# Side-chain swaps in a minibinder against a GYD domain-containing protein

The target was a GYD domain-containing protein from Acetobacteraceae.

Target sequence: MPHFMYEWSFTAAQAKALVENPQDREAPARQVVEAFGGRLLCYYFMLGKRDGMLVAEFPDTESAAACSMRVASSGAFTAFRTHALMTSAEAQRSMQKVKAASFAYHPPAG

Starting binder: GKSLAQLQAEAAAVEQRMKNLRQALKQLAKQPGDPKANKRAEELDDISGRENILFWSLLIAIQAKKNQ

A model of the two together, with the target as the first chain:
Amino acid sequence: MPHFMYEWSFTAAQAKALVENPQDREAPARQVVEAFGGRLLCYYFMLGKRDGMLVAEFPDTESAAACSMRVASSGAFTAFRTHALMTSAEAQRSMQKVKAASFAYHPPAG
Amino acid sequence: GKSLAQLQAEAAAVEQRMKNLRQALKQLAKQPGDPKANKRAEELDDISGRENILFWSLLIAIQAKKNQ
Repeated sequence: MPHFMYEWSFTAAQAKALVENPQDREAPARQVVEAFGGRLLCYYFMLGKRDGMLVAEFPDTESAAACSMRVASSGAFTAFRTHALMTSAEAQRSMQKVKAASFAYHPPAG
Repeated sequence: GKSLAQLQAEAAAVEQRMKNLRQALKQLAKQPGDPKANKRAEELDDISGRENILFWSLLIAIQAKKNQ
């Protein structure tokens, strides 16, 4: 199953609410990922530009996008990003395809 | 040290600066491929990260003060 990463930043109101009422945010994330046919692989709060990230697998891109749209549209976030991921093995196979190909790319200026 | 009122004022100031940074980054994103705009966006991105850490620290300090 393809892998995806979500990363987000909470609104100030949501951050304030979390400090006032600390709670498990991984369980609700697992529930919404599963509701769209996915499987949650990891969930972390982040120290920096973003507040959190998770990695999940989904049956297809449409399922991952639907989950992302549901969560991002909730109004809880100032930023929400979805990244398609490749495993190391998938990336290795892609690089092997590059090595095996003889086609030369002709850039626009050269 | 700081009073609850001082912490709340600082958090409000950080919140406003973060709003301004998001707006500035949005405007710079309208100039893809411009080296000056790209460099400025990287600088503002770094500042935004430090401000976000400060904001969470202030929220935690405010809650600790309220629990006293």

All structures and outcomes here were computed, and none was measured.

## Contacts along the two helices

Round 1 gave the binder aspartate in place of Arg22 and methionine in place of both Phe55 and Lys66. These had respectively touched the target's Thr78, covered its Ala12 and formed a salt bridge with its Glu20. Predicted affinity was lower. No reliable pose emerged, so the responsible swap could not be identified.

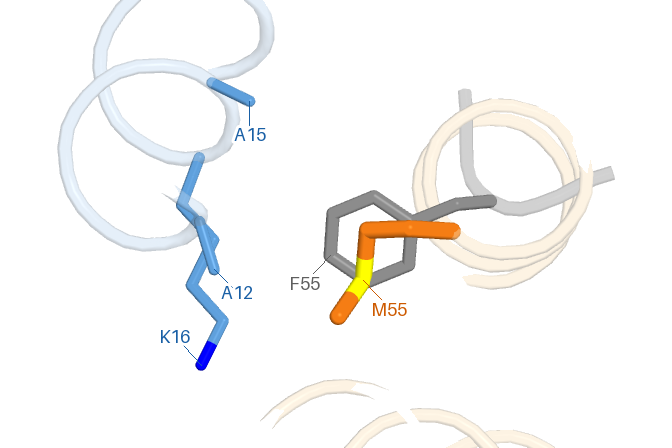
Methionine in place of Phe55 near target Ala12, Ala15 and Lys16, with the old side chain gray, the new one orange and target residues blue. Each close-up shows one of several predicted models, with close polar atoms joined by dashes; the text counts only contacts that most of the models share.

In round 2, glutamine stood in place of Asn20 and Lys39, neither a steady contact, and proline in place of Arg22, which lay against target Thr78. The variant ranked worse, and its placement was uncertain. Proline lacks a backbone hydrogen-bond donor and may have disturbed the first helix.

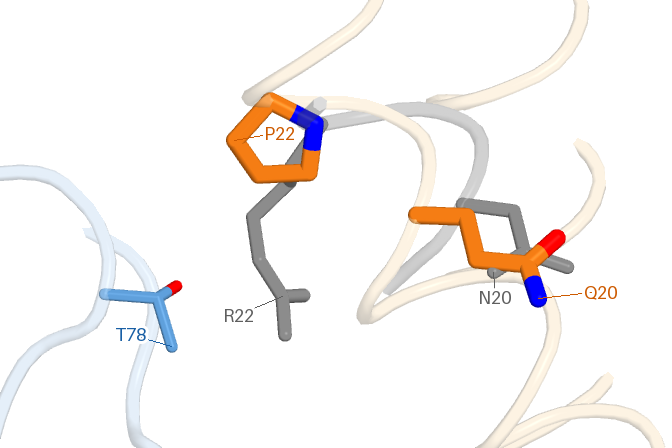
Proline in place of Arg22 and glutamine in place of Asn20, with target Thr78.

Round 3 put glutamate in place of Gly49, threonine in place of Asn52, valine in place of Ile60 and histidine in place of Gln63. Asn52 had hydrogen-bonded to the target's Asp51 and Gly48 backbone, and Gln63 had met its Val19 and Glu20; the other two made only glancing contact. Predicted binding was weaker, without a dependable pose. Threonine was perhaps too short to keep both bonds.

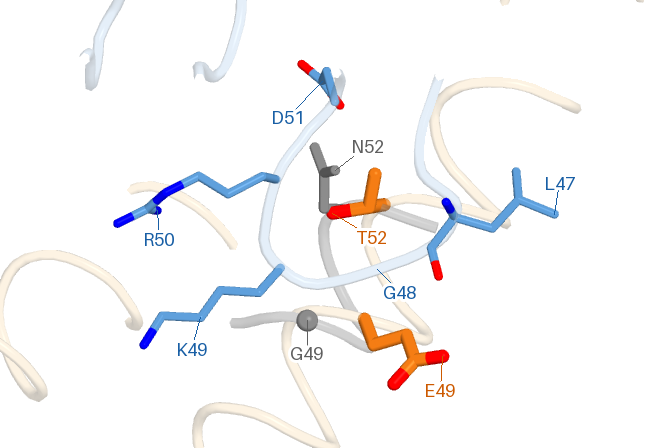
Threonine in place of Asn52 and glutamate in place of Gly49, beside target Leu47 through Asp51.

## The face against the target helix

Round 4 introduced isoleucine in place of Phe55, arginine in place of Trp56, glutamate in place of Leu59 and lysine in place of Gln63. Together the originals had covered target Ala12, Ala15, Lys16, Val19 and Glu20, and Trp56 had hydrogen-bonded to target Asp51. Predicted affinity decreased and no pose was convincing, plausibly because charges were brought onto a largely nonpolar patch.

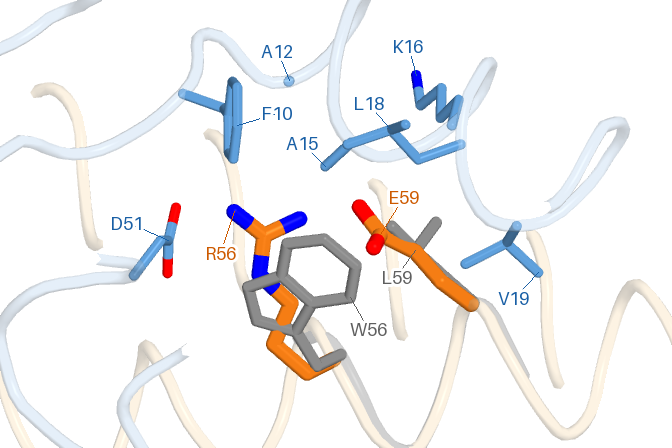
Arginine in place of Trp56 and glutamate in place of Leu59, overlaid on the earlier pose near target Ala15, Val19 and Asp51.

Round 5 combined proline in place of Asp45, tyrosine in place of Phe55 and Leu59, and leucine in place of Ile60. Asp45 had paired with target Lys49, while the others lay along the target helix. The design was predicted to bind more weakly and could not be placed securely. Helix distortion or crowding by the new rings could have contributed.

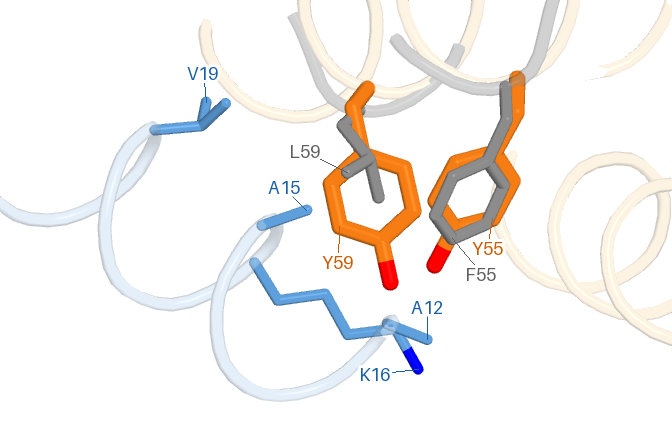
Tyrosine in place of Leu59 and Phe55, overlaid on the earlier pose beside target Ala12, Ala15, Lys16 and Val19.

Four contacting residues changed in round 6: tyrosine in place of Arg22 (at target Thr78), serine in place of Asn52 (at target Gly48 and Asp51), proline in place of Leu59 and histidine in place of Gln63 (both at target Val19). This variant ranked worse, its binding mode unresolved. Proline within the second helix was one likely liability.

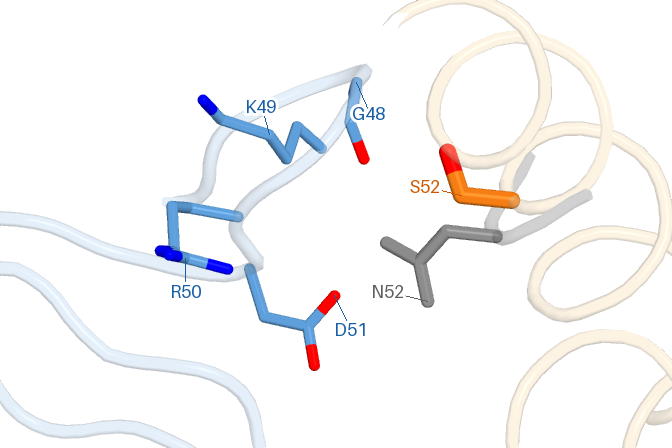
Serine in place of Asn52, overlaid on the earlier pose beside target Gly48 through Asp51.

Round 7 used threonine in place of Ile53, which had rested on target Leu47 and Gly48, with arginine in place of Leu59 and phenylalanine in place of Gln63, both neighbors of target Val19. Predicted affinity was lower, and the pose was doubtful. Two nonpolar contacts had become polar, and the arginine may have been repelled by target Lys16.

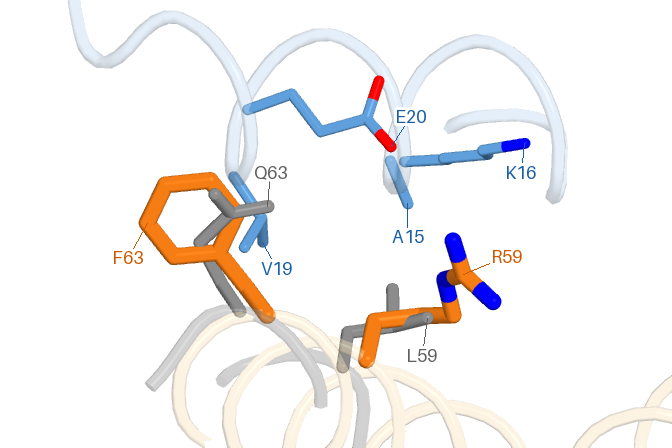
Arginine in place of Leu59 and phenylalanine in place of Gln63, near target Ala15, Lys16, Val19 and Glu20.

Round 8 placed lysine in place of Arg22, beside target Thr78; glutamate in place of Gly49, which grazed target Gly48 and Lys49; and methionine in place of Leu59, which covered target Ala15, Lys16 and Val19. Predicted binding was weaker, with no trustworthy pose. Two swaps were conservative, which cast some suspicion on the glutamate, although nothing isolated it.

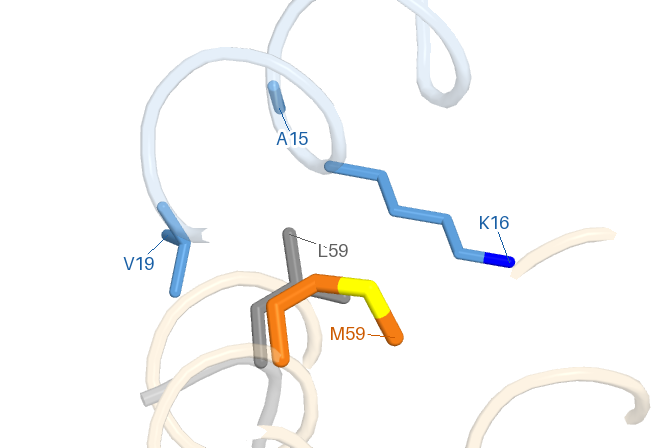
Methionine in place of Leu59, against target Ala15, Lys16 and Val19.

## The rim and center of the interface

Round 9 brought aspartate in place of Ala5 and arginine in place of Asn20, both without steady contacts, and alanine in place of Gln63, which had touched target Val19 and Glu20. Predicted affinity was essentially unchanged, and the starting design remained the template. Ala63 only brushed Val19 and the other two stayed clear, suggesting that the glutamine contributed little.

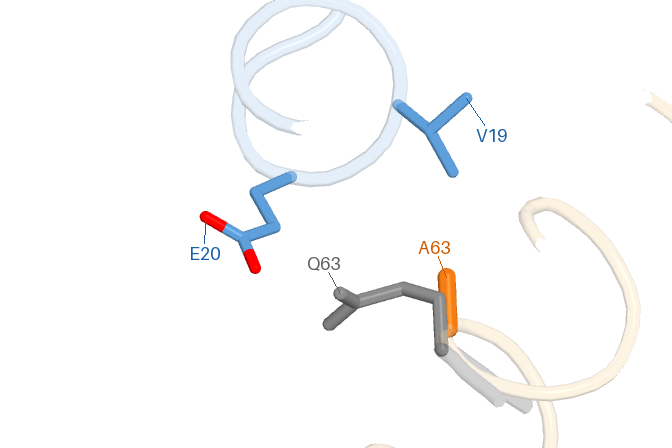
Alanine in place of Gln63, near target Val19 and Glu20.

Round 10 tested serine in place of Glu15, tryptophan in place of Asn52 and glutamate in place of Ile60. Glu15 had formed a salt bridge with target Lys16, Asn52 had bonded to target Gly48 and Asp51, and Ile60 had skimmed target Val19. Predicted affinity decreased, leaving the pose undetermined. Serine could not supply a salt bridge, and tryptophan was probably too large for asparagine's site.

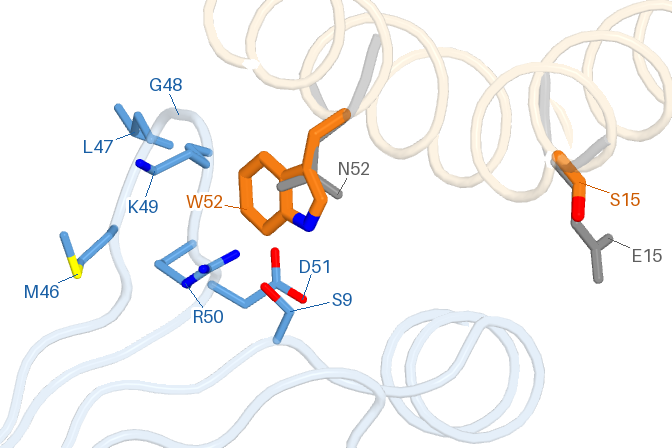
Tryptophan in place of Asn52 and serine in place of Glu15, overlaid on the earlier pose with target Ser9 and Met46 through Asp51.

In round 11 came phenylalanine in place of Gly49, asparagine in place of Phe55, histidine in place of Trp56 and valine in place of Leu59. The glycine had lain near target Gly48, and the other three had spanned the target helix from Ala12 to Val19. The variant ranked worse and lacked a credible pose. Shrinking all three probably left that surface poorly covered.

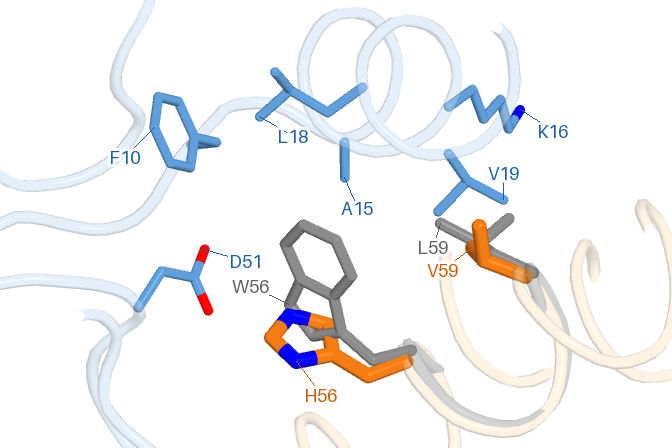
Histidine in place of Trp56 and valine in place of Leu59, overlaid on the earlier pose near target Ala15, Leu18, Val19 and Asp51.

Round 12 set arginine in place of Glu15, lysine in place of Arg22, aspartate in place of Asn52 and tryptophan in place of Phe55. Their target partners had included Lys16, Thr78, Asp51 and Ala12, respectively. Predicted binding was weaker and the arrangement unclear. In the template's pose, Arg15 and Asp52 would each have faced a like charge.

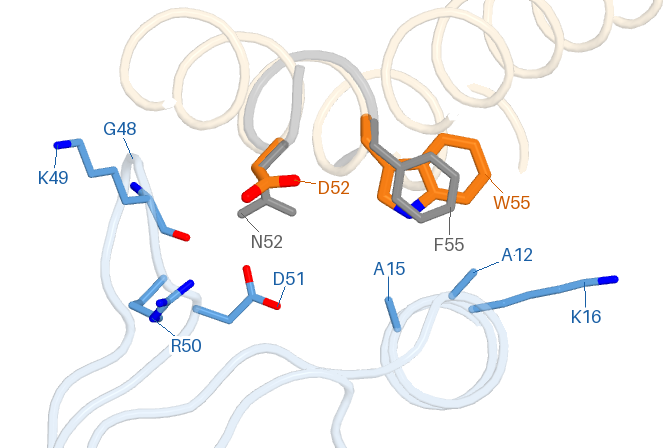
Aspartate in place of Asn52 and tryptophan in place of Phe55, near target Ala12, Gly48 and Asp51.

Round 13 carried histidine in place of Ile53 (at target Leu47 and Gly48), phenylalanine in place of Leu59 and aspartate in place of Ile60 (both near target Val19), and arginine in place of Lys66 (paired with target Glu20). It was predicted to bind more weakly. Without a firm pose, poorer nonpolar packing remained only a possible cause.

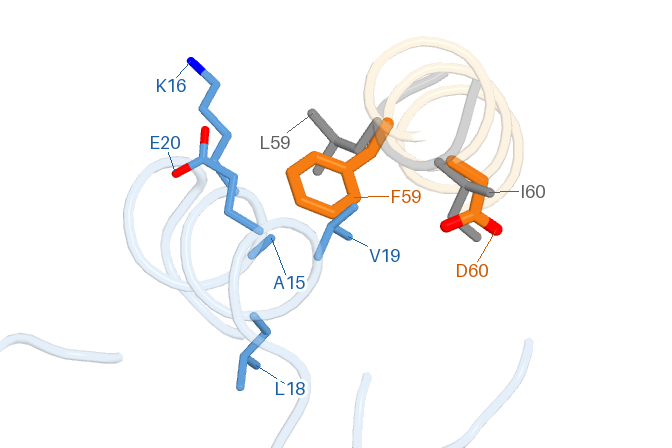
Phenylalanine in place of Leu59 and aspartate in place of Ile60, overlaid on the earlier pose near target Ala15, Lys16, Val19 and Glu20.

## The target loops and their surroundings

Round 14 joined glutamate in place of Arg22, isoleucine in place of Leu25, tyrosine in place of Ser48 and phenylalanine in place of Ile60. Arg22 had touched target Thr78 and Ile60 had grazed target Val19; the others had no steady partner. Predicted affinity was far higher, and this variant became the template.

Glu22 lay on target Thr11 and hydrogen-bonded to the backbone of target Ala12. Tyr48 reached the target's Phe10 backbone with a hydrogen bond and rested on its Thr78. Ile25 and Phe60 added little direct contact. Elsewhere, binder Met18 took over from Glu15 in covering Ala12, Asp45 switched from target Lys49 to target Arg50, and Asp46 paired with Lys49. The new backbone bonds plausibly anchored the binder, though no swap was tested alone.

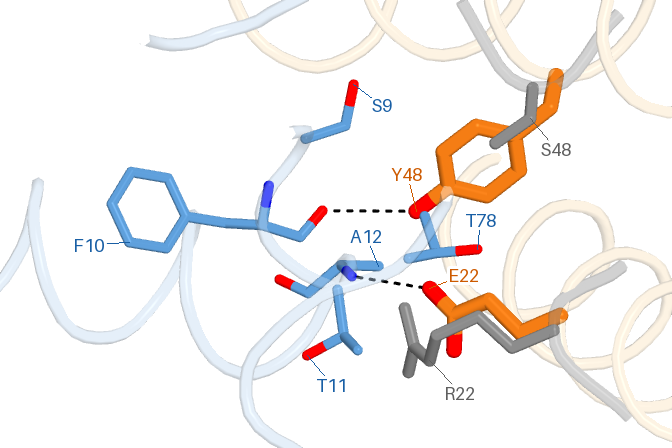
Tyrosine in place of Ser48 and glutamate in place of Arg22, with the old binder overlaid on the new pose near target Phe10, Thr11, Ala12 and Thr78.

Round 15 had isoleucine in place of Glu15, arginine in place of Tyr48 and threonine in place of Phe55. The originals had engaged target Lys16, target Phe10 and Thr78, and target Ala12 and Ala15, respectively. The design ranked worse. Ile15 touched Ala12 but lost the salt bridge, and Thr55 made no lasting contact. Arg48 bonded to the target's Ser9 and Lys49 backbone, yet sat near its Arg50, where repulsion may have offset those bonds.

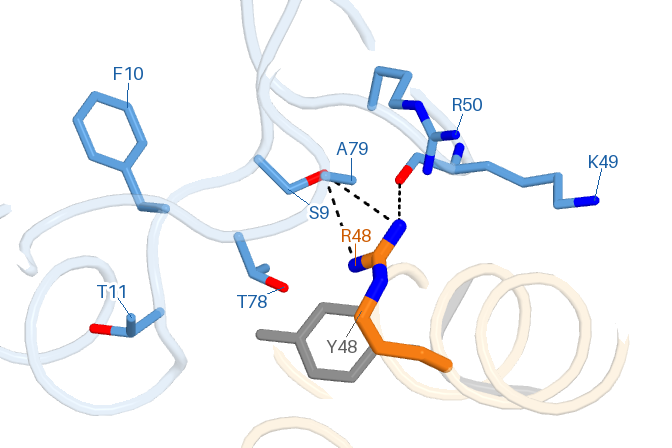
Arginine in place of Tyr48, among target Ser9, Phe10, Lys49, Arg50 and Thr78.

Round 16 put arginine in place of Asp45, which bridged to target Arg50 and Arg81, and phenylalanine in place of both Asp46, the partner of target Lys49, and Leu59, on the target helix. Predicted binding was far weaker, and no pose was reliable. Removing two acids and adding a positive charge probably mismatched this basic patch, though Phe59 may also have fitted badly.

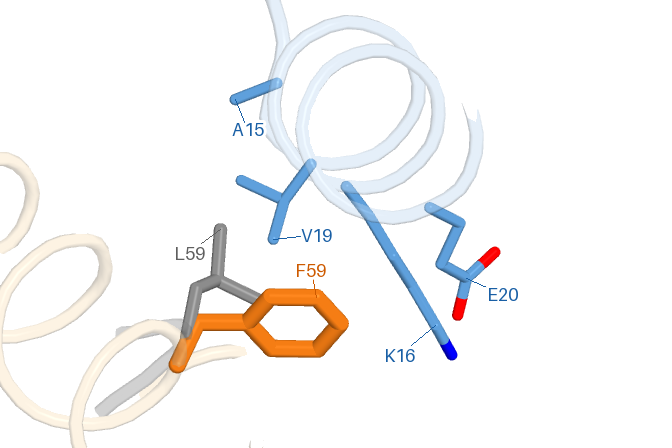
Phenylalanine in place of Leu59, beside target Ala15, Lys16, Val19 and Glu20.

Round 17 introduced glutamate in place of Asp45, again the partner of target Arg50 and Arg81, with aspartate in place of binder Arg50 and lysine in place of Leu54, neither previously in steady contact. Predicted affinity increased, and all three swaps entered the template. Glu45 paired with Arg81 and lay on target Ala79, Asp50 bridged to target Lys49, and Lys54 stayed free. Better charge complementarity seemingly outweighed the loss of binder Asn52's bond to target Gly48.

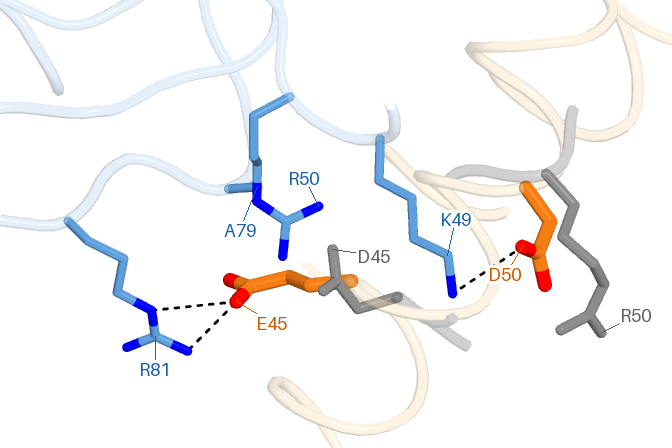
Glutamate in place of Asp45 and aspartate in place of binder Arg50, facing target Lys49, Arg50, Ala79 and Arg81.

Round 18 combined arginine in place of Glu22, glutamate in place of the noncontacting Gln31, alanine in place of Gly49 and serine in place of Asn52. Glu22 had bonded to the target's Ala12 backbone and Asn52 to its Lys49 backbone and Asp51, while Gly49 had skimmed its Lys49 and Arg50. Predicted affinity was far lower.

Arg22 touched target Thr11 and Thr78 without the backbone bond, Ser52 scarcely reached Asp51, and Ala49 pressed on Lys49. Binder Tyr48 lost a bond to the Ala12 backbone, and binder Asp50 and Ile53 lost hold of Lys49. This widespread loss of polar contacts probably explained the decline.

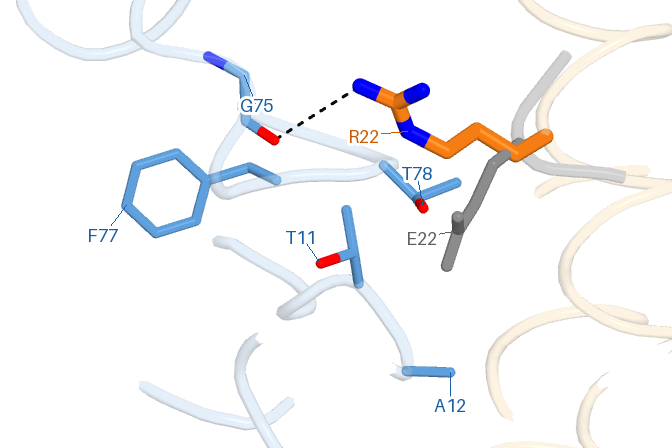
Arginine in place of Glu22, near target Thr11, Ala12 and Thr78.

## What the predictions favor

The best design was that of round 17, which retained the swaps of round 14. It ranked far better than the start and had a confidently modelled interface.

Final binder: GKSLAQLQAEAAAVEQRMKNLEQAIKQLAKQPGDPKANKRAEELEDIYGDENIKFWSLLFAIQAKKNQ

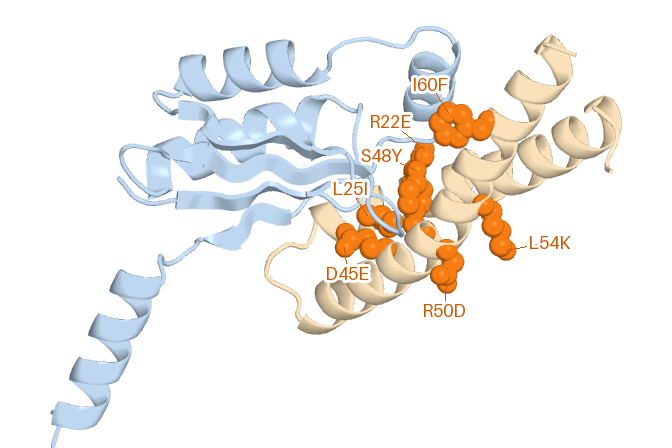
The final complex, with the target pale blue, the binder pale orange and side chains differing from the start as orange spheres.

The predictions favored nonpolar cover for the target helix from Ala12 to Val19, supplied by binder Met18, Phe55, Trp56 and Leu59, with Ile53 against target Gly48 and Lys49. They favored hydrogen bonds from binder Glu22 and Tyr48 to the backbone at target Phe10 and Ala12, and from Asn52 and Trp56 to target Asp51. Acids suited binder positions 15, 45, 46 and 50, opposite target Lys16, Lys49 and Arg81, whereas position 63 tolerated alanine.

Features to avoid appeared to be helical prolines, positive charge facing the basic patch, anything larger than glycine at binder position 49, and replacement of Asn52 or the nonpolar core. Because swaps always came in groups, these preferences remained inferences.